# Reading a nanobody interface one swap at a time

The target is the PTS system lactose-specific EIIA component from Bacillota.

Target sequence: MMEEENKILDIESVSMSLIAHSGDARSLAFTALKKCREGDFKECDSLVESAEKASVEAHHVQTSLLINEAQGNTTPVNVLLIHAQDHLMCSMLAIDLIKEIINLEKDRKGE

Starting nanobody, numbered sequentially rather than by an antibody scheme: EVQLVESGGGLVQPGGSLRLSCAASGFKFNRYLMSWVRQAPGKGLEWVATISRLGGFTDYVDSVKGRFTISRDNAKKSLYLQMNSLRAEDTAVYYCAAAQGLQRALRGLYDYRGQGTLVTVSS

The predicted pose of the binder on its target:
């Protein structure tokens, strides 16, 4: 049985998945900040939760890549994969910083 | 001062039910995801369940799915764990724990943890 064939990494698919989940997470986080500044803390909190779920999905995709390499499979590196890694790292940082900004805004408004 | 105080533990027979409570103070409870973790005698900490800030999603370790229900009341700054169909392997000290992010909560990286309440499931 060649189940390893089912694990041959489709770098284009992995890269697009990383970009998509990272983009979703980032977009939701910025929208949450907008809602926080507008005083809609309920929607802000809901959007933060959605951003975190999207970030977890991106992390799962990244983890599958790392596991595949740990199993001895070589990951072909191309510009698309590098671009996807940039999206992943930037989105994670953006979400962390936005959550801190949201907390500061809530502190200022007594929330 | 941050406090997480668990209560509701005790001795119960297999198949029985128990409801744990955790009272939080000293921090903005509604900004944290809350988890229950447990430590069985002679074992390490095991993640049991996590609930989001608004209660919009929950997740459980497979061994308790369908038997345990995590809930929270942000107005009362309280976290709960309803435990049904208890088994001997559920015997442990149960801790209430808080984290600011979902990945941190699922990885066991907590900002605060209580002192625990003992649950003993025994005939």
């Amino acid at each position: 049985m060649m189940e390893e064939e089912n694990k041959i990494l489709d770098i284009e698919s992995v890269s697009m998945s990383l970009i998509a989940h990272s983009g979703d997470a980032r977009s939701l986080a910025f929208t949450a900040l907008k809602k926080c500044r507008e005083g809609d803390f309920k929607e802000c909190d809901s959007l933060v939760e959605s951003a975190e779920k999207a970030s977890v999905e991106a992390h799962h995709v990244q983890t599958s890549l790392l596991i595949n390499e740990a199993q001895g499979n070589t990951t072909p590196v191309n510009v698309l994969l590098i671009h996807a890694q940039d999206h992943l790292m930037c989105s994670m940082l953006a979400i962390d910083l936005i959550k801190e900004i949201i907390n500061l805004e809530k502190d200022r408004k007594g929330e | 001062e941050v406090q997480l105080v668990e209560s509701g533990g005790g001795l119960v027979q297999p198949g029985g039910s128990l409801r744990l409570s955790c009272a939080a103070s000293g921090f903005k409870f509604n900004r944290y995801l809350m988890s229950w973790v447990r430590q069985a005698p002679g074992k390490g900490l095991e993640w049991v369940a996590t609930i989001s800030r608004l209660g919009g999603f929950t997740d459980y370790v497979d061994s308790v799915k369908g038997r345990f229900t995590i809930s929270r009341d942000n107005a009362k700054k309280s976290l709960y764990l309803q435990m049904n169909s208890l088994r001997a392997e559920d015997t442990a000290v149960y801790y209430c724990a808080a984290a600011q992010g979902l990945q941190r909560a699922l990885r066991g990286l907590y900002d605060y943890r209580g002192q625990g309440t003992l649950v003993t499931v025994s005939s």

Every structure and binding outcome here is a prediction, with no measurement behind it.

## Where CDR1 and CDR2 meet the target

Step 1. The binder's Ser52, in CDR2, rests against target Glu49 and hydrogen-bonds to it. Should we expect S52Q to leave binding intact, or change it?

Result: Predicted binding changes for the worse. No reliable pose emerges, perhaps because glutamine is too long to reproduce serine's close hydrogen bond. The starting design remains the reference, the best so far.

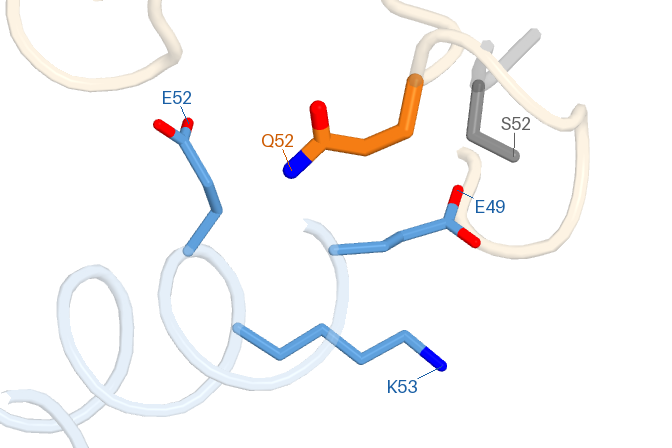
S52Q, with the old side chain in gray, the new one in orange, and target Glu49, Glu52 and Lys53 in blue. Dashes in these pictures mark polar contacts in a single prediction; the text counts only contacts that most of the models share.

Step 2. In CDR1, Lys28 only grazes target Glu111. Should K28N go into an affinity-maturation round?

Result: No, it is predicted to undermine binding. The variant cannot be placed with confidence. So faint a contact explains little, though lysine's charge may help near the target's acidic end.

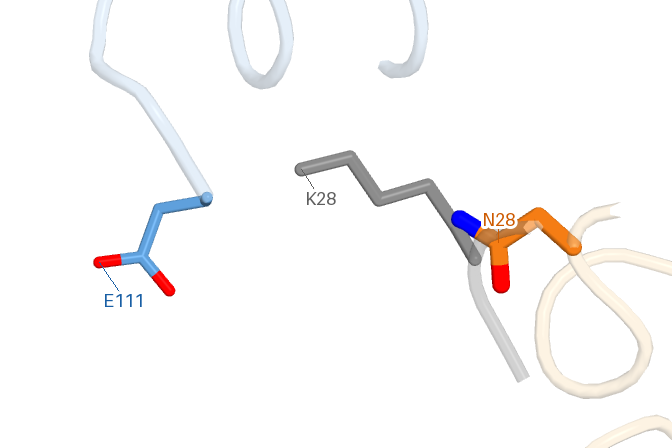
K28N beside target Glu111.

Step 3. The binder's Arg31 forms a salt bridge with target Asp107 and a hydrogen bond to the Glu111 backbone. It also leans on target Asn103 and the similarly charged Lys106. If R31G were made, would binding suffer?

Result: Yes, modelled binding suffers. There is no dependable pose. Glycine removes any repulsion from target Lys106, but losing arginine's contacts probably costs more.

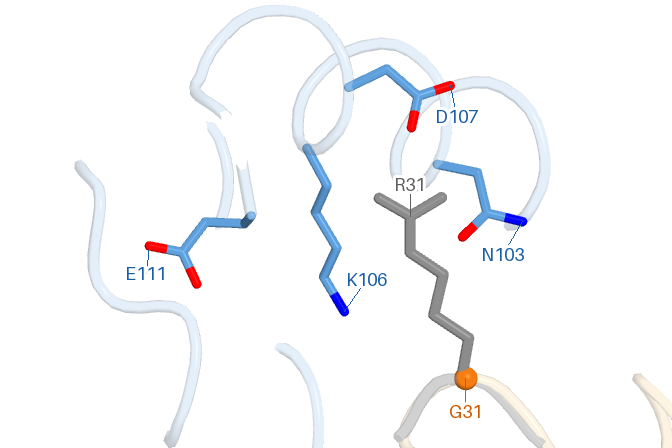
R31G laid onto the reference pose, with target Asn103, Lys106, Asp107 and Glu111.

Step 4. Leu54 in CDR2 lies against target Asp45 and Glu49. Could L54K cost the binder some grip?

Result: Yes, the predicted grip loosens. Lysine looks a natural partner for acidic residues, yet no convincing complex forms. Leucine's packing may matter more than added charge.

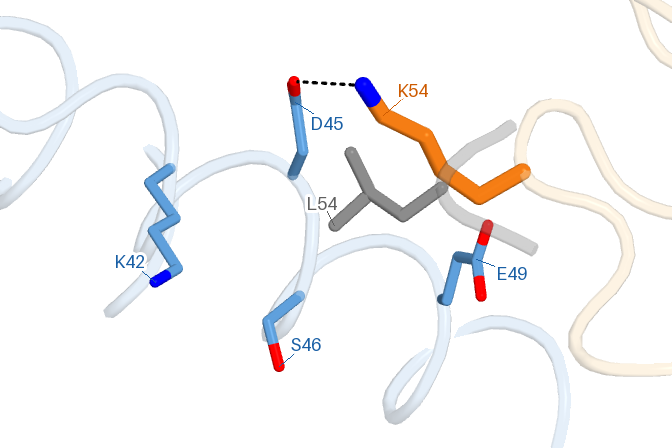
L54K with target Lys42, Asp45, Ser46 and Glu49.

Step 5. R31S puts a small hydroxyl side chain in place of the arginine paired with target Asp107. Would that leave binding intact, or change it?

Result: Computed binding worsens. The pose is uncertain, and serine is probably too short to span arginine's partners.

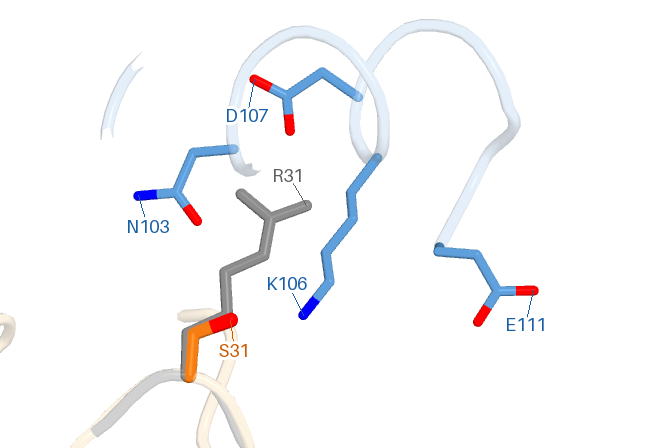
R31S overlaid on the reference pose, near target Asn103, Lys106, Asp107 and Glu111.

Step 6. R31K keeps a positive charge where the binder reaches target Asp107 and Glu111. Does it belong in a maturation round?

Result: No, it is expected to weaken binding. Again no clear pose appears. Charge alone seems insufficient, perhaps because arginine's flat guanidinium group can hydrogen-bond across a wider span than lysine's amine.

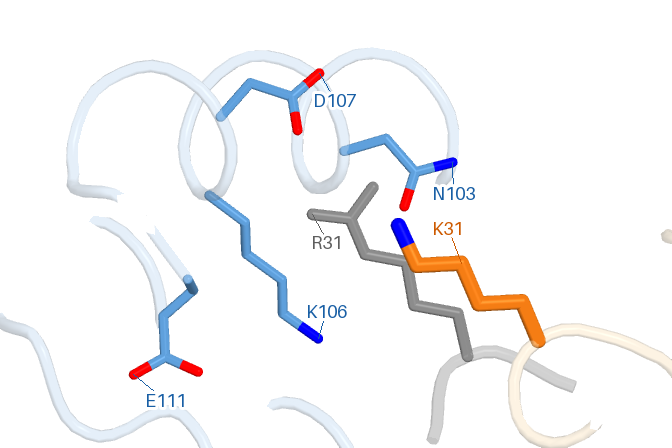
R31K with target Asn103, Lys106, Asp107 and Glu111.

Step 7. The reference is still the starting design, whose Arg53 forms a salt bridge with target Glu52 while sitting near target Lys99. Would binding suffer with R53Q?

Result: No, predicted binding improves, and R53Q joins the reference. Gln53 lightly brushes target Val48, Glu49, Glu52 and Lys99, while the binder's Gly55 backbone gains a hydrogen bond to Glu49. Relief from repulsion by Lys99 plausibly outweighs the lost salt bridge, a reason to check all the neighbours of a charged residue.

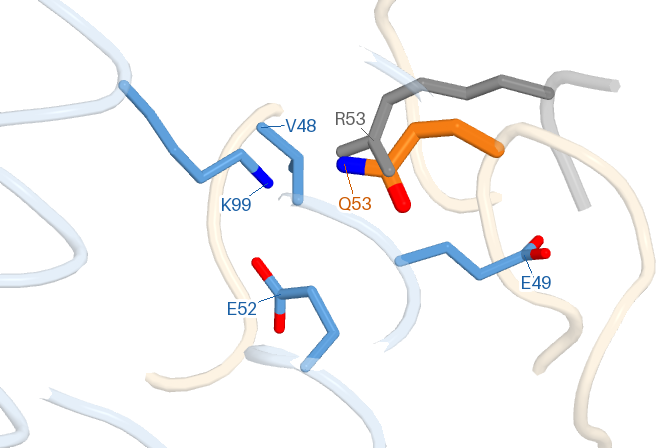
R53Q among target Val48, Glu49, Glu52 and Lys99.

Step 8. Leu33 in CDR1 makes only glancing contact with target Glu52 and Lys99. Could L33W cost some grip?

Result: Yes, the modelled grip loosens, so leucine stays. Trp33 presses against target Glu49 and Glu52 and hydrogen-bonds to the latter, but the binder's Gly55 loses its bond to Glu49. The bulky ring may gain its contacts by nudging CDR2 out of place.

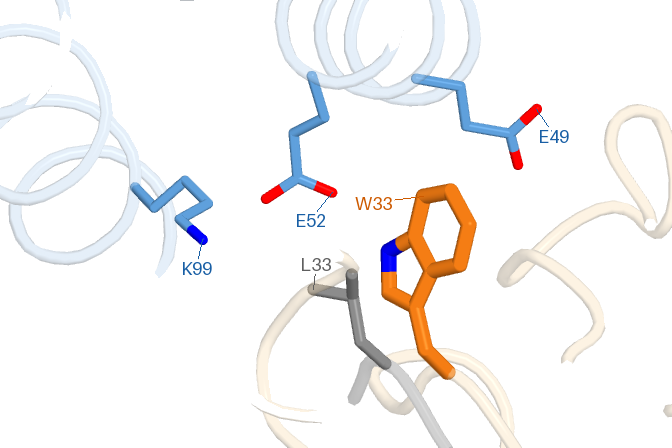
L33W with target Glu49, Glu52 and Lys99.

Step 9. In the updated reference, Arg31 still meets target Lys106, Asp107 and Glu111. Should we expect R31Y to preserve binding, or change it?

Result: Predicted binding becomes far worse. No trustworthy pose is found. Tyrosine offers bulk and a hydroxyl but cannot form the salt bridge, which likely contributes.

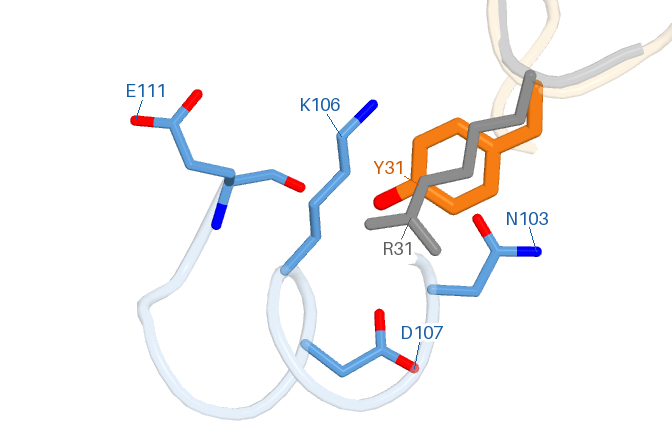
R31Y placed on the reference pose, beside target Asn103, Lys106, Asp107 and Glu111.

Step 10. R31K again replaces the arginine bonded to target Asp107 and Glu111, this time in a binder carrying Gln53. Should it go forward to maturation?

Result: No, computed binding falls sharply. The pose remains unresolved, suggesting that the CDR2 swap has not eased the need for arginine's shape.

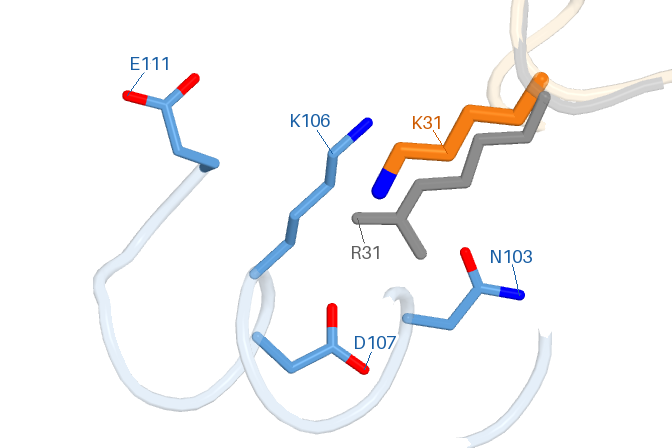
R31K near target Asn103, Lys106, Asp107 and Glu111.

## The CDR2 aromatic and the CDR3 loop

Step 11. The binder's Phe57 lies across a target helix, touching Glu49, Glu52, Lys53 and Val56. If F57W were made, would binding suffer?

Result: No, predicted binding improves greatly, and the reference takes on F57W. Trp57 keeps that packing and adds hydrogen bonds to target Glu52 and the Glu49 backbone. Its larger ring, with an NH that phenylalanine lacks, seems suited to this partly polar surface.

Changes elsewhere may contribute. The backbones of binder Leu102 and Gln103 now bond to target Asp96, and binder Lys28 trades a hydrogen bond to the target's Glu111 backbone for a salt bridge with Asp107. The bond from binder Gly55 to target Glu49 disappears, so it is evidently dispensable here.

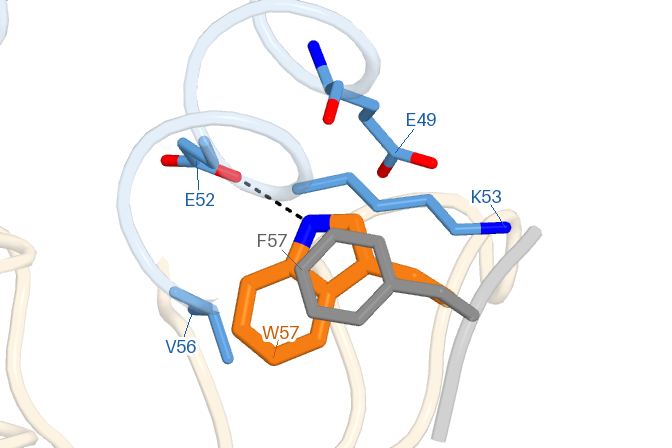
F57W against target Glu49, Glu52, Lys53 and Val56.

Step 12. Leu106 in CDR3 rests on target His59. Could L106T loosen the binder's hold?

Result: Yes, the predicted hold is much weaker, and the swap is dropped. Thr106 still touches His59, but binder Leu102 shifts from target Glu52 to Ser55, and binder Gln103 loses its backbone bond to target Asp96. The shorter, more polar side chain may seat the loop differently.

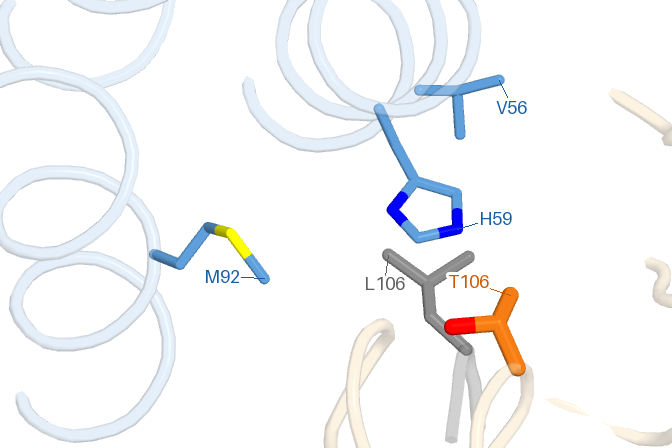
L106T with target Val56, His59 and Met92.

Step 13. Gly101, also in CDR3, scarcely reaches target Asp96 and Lys99. Should G101S leave binding intact, or change it?

Result: Modelled binding changes for the better, and G101S enters the reference. Ser101 hydrogen-bonds to target Asp96, and neighbouring Leu102 gains packing against target Ile95. A small hydroxyl suits a nearby carboxylate, and replacing glycine may also steady the loop.

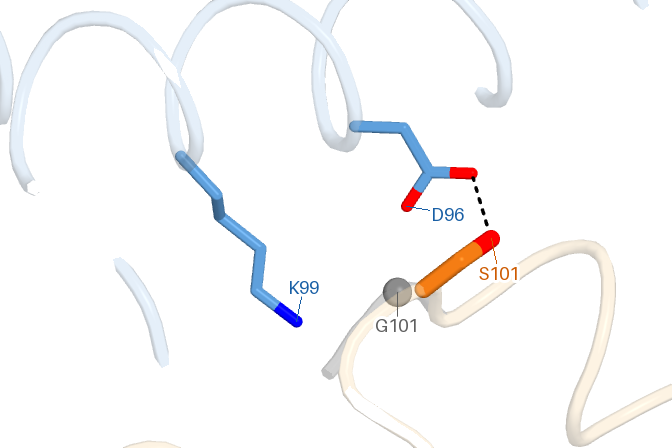
G101S beside target Asp96 and Lys99.

## CDR1 at the target's C-terminal end

Step 14. The binder's Arg31 now lies along target Asn103 and Lys106 while bonding to Asp107 and Glu111. Is R31L one for the maturation round?

Result: No, it is predicted to undermine binding severely. The variant finds no well-defined pose, probably because a hydrocarbon side chain cannot replace arginine's polar bonds.

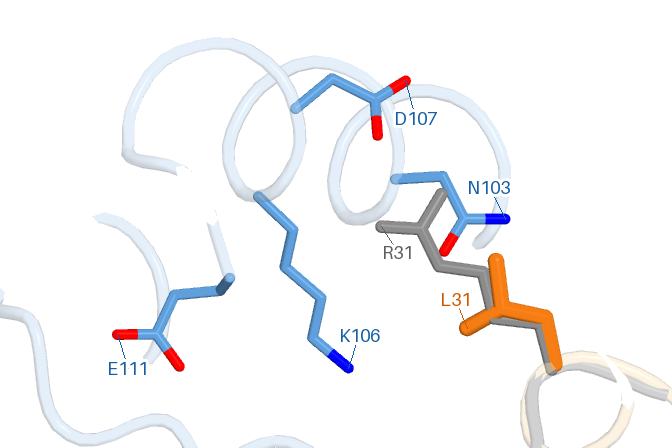
R31L superimposed on the reference pose, with target Asn103, Lys106, Asp107 and Glu111.

Step 15. R31S replaces that same arginine, the partner of target Asp107, in a binder now carrying Gln53, Trp57 and Ser101. Would binding suffer?

Result: Yes, computed binding suffers badly, and arginine stays. Ser31 makes no lasting contact. Binder Lys28, Ser101 and Leu102 also lose their respective interactions with target Asp107, Asp96 and Ile95, suggesting that Arg31 helps position CDR3 as well as its own loop.

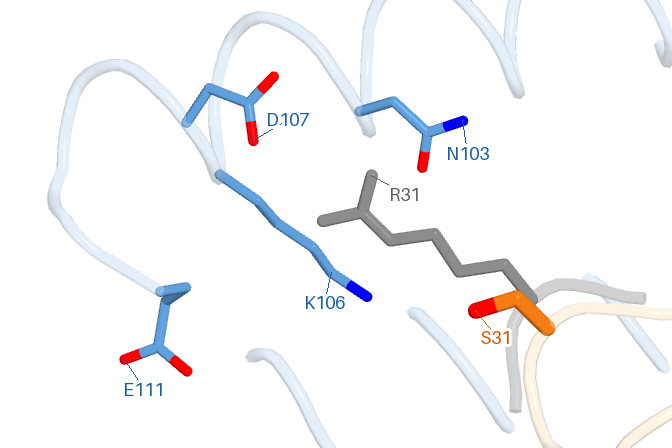
R31S with target Asn103, Lys106, Asp107 and Glu111.

## Along the target helix from Glu49 to His59

Step 16. L106V shortens the binder's leucine against target His59 while keeping it hydrophobic. Could that cost some grip?

Result: Yes, the expected grip loosens, leaving the reference unchanged. Val106 has no consistent target contact. Binder Leu102 picks up target Val56, but the binder loses Lys28's salt bridge, Ser52's packing on target Glu49 and Trp57's bond to target Glu52. Together with threonine, valine suggests that leucine's reach matters.

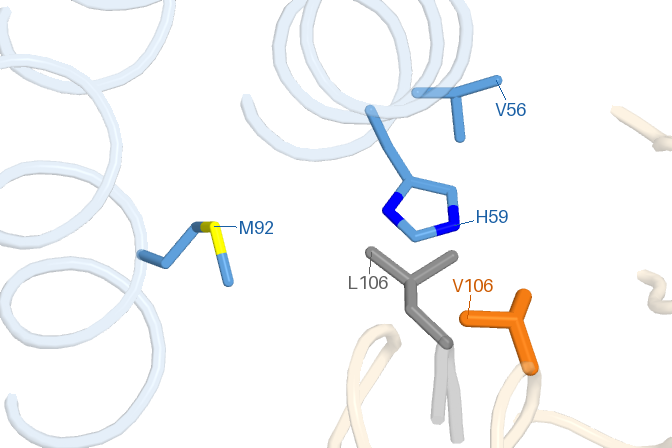
L106V with target Val56, His59 and Met92.

Step 17. The binder's Ser52 still nestles against target Glu49 and hydrogen-bonds to it. Should we expect S52M to leave binding intact, or change it?

Result: Predicted binding is far worse, so serine stays. Met52 touches target Glu49, Glu52 and Lys53 but lacks serine's hydrogen bond, and binder Gln53 and Trp57 lose their bonds to Glu49 too. Binder Lys28 exchanges its salt bridge for a bond to the target's Glu111 backbone. New contacts from binder Leu54 to target Ser46 and binder Gly55 to target Glu49 do not compensate. As with glutamine, a longer side chain probably disturbs CDR2's close fit.

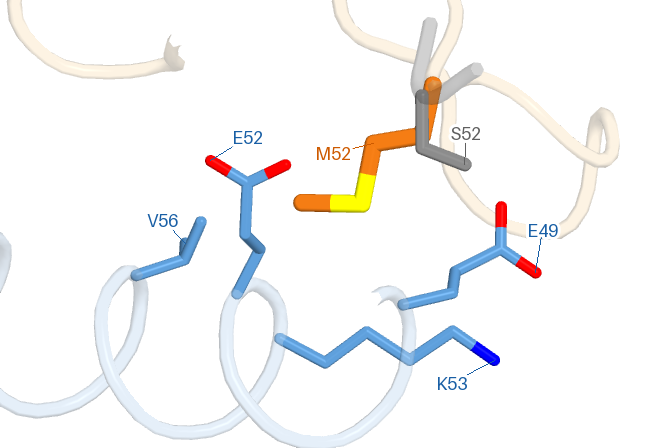
S52M among target Glu49, Glu52, Lys53 and Val56.

## What this target wants from a binder

The best design of the series carries R53Q/F57W/G101S. It is predicted to bind far better than the start, with a confidently modelled interface.

Its sequence: EVQLVESGGGLVQPGGSLRLSCAASGFKFNRYLMSWVRQAPGKGLEWVATISQLGGWTDYVDSVKGRFTISRDNAKKSLYLQMNSLRAEDTAVYYCAAAQSLQRALRGLYDYRGQGTLVTVSS

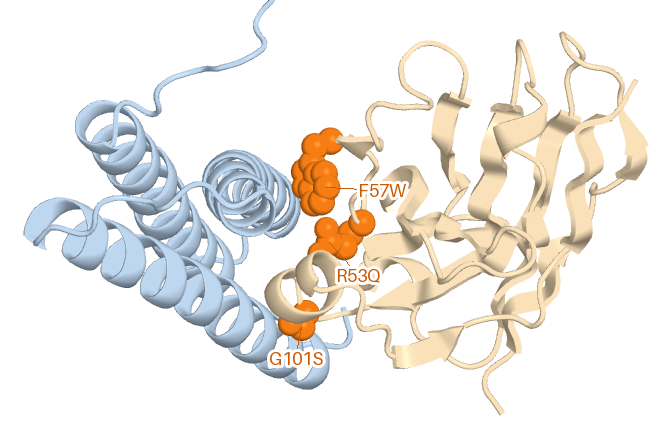
The whole final complex, with the target in pale blue, the binder in pale orange and the R53Q/F57W/G101S side chains as orange spheres.

In CDR1, the predictions favor Arg31 and Lys28 facing target Asp107, with the arginine also reaching the Glu111 backbone. Every replacement tried at position 31 fares worse, even lysine.

In CDR2, they favor a small hydrogen-bonding Ser52 at target Glu49, a neutral Gln53 that ends up bonded to target Glu52, and Leu54 for packing. Trp57 supplies a broad ring that both covers the helix and hydrogen-bonds to it.

In CDR3, they favor Ser101 joining the loop's backbone around target Asp96, and a full-length Leu106 against target His59. Binder Leu102 and Gln103 add packing on target Ile95 and Met92, though neither is varied here.

The predictions argue against positive charge at binder positions 53 and 54, long side chains at 52, tryptophan at 33 and shorter, beta-branched residues at 106. Extra contacts at one position are no guarantee of better predicted binding when they come at the expense of bonds elsewhere.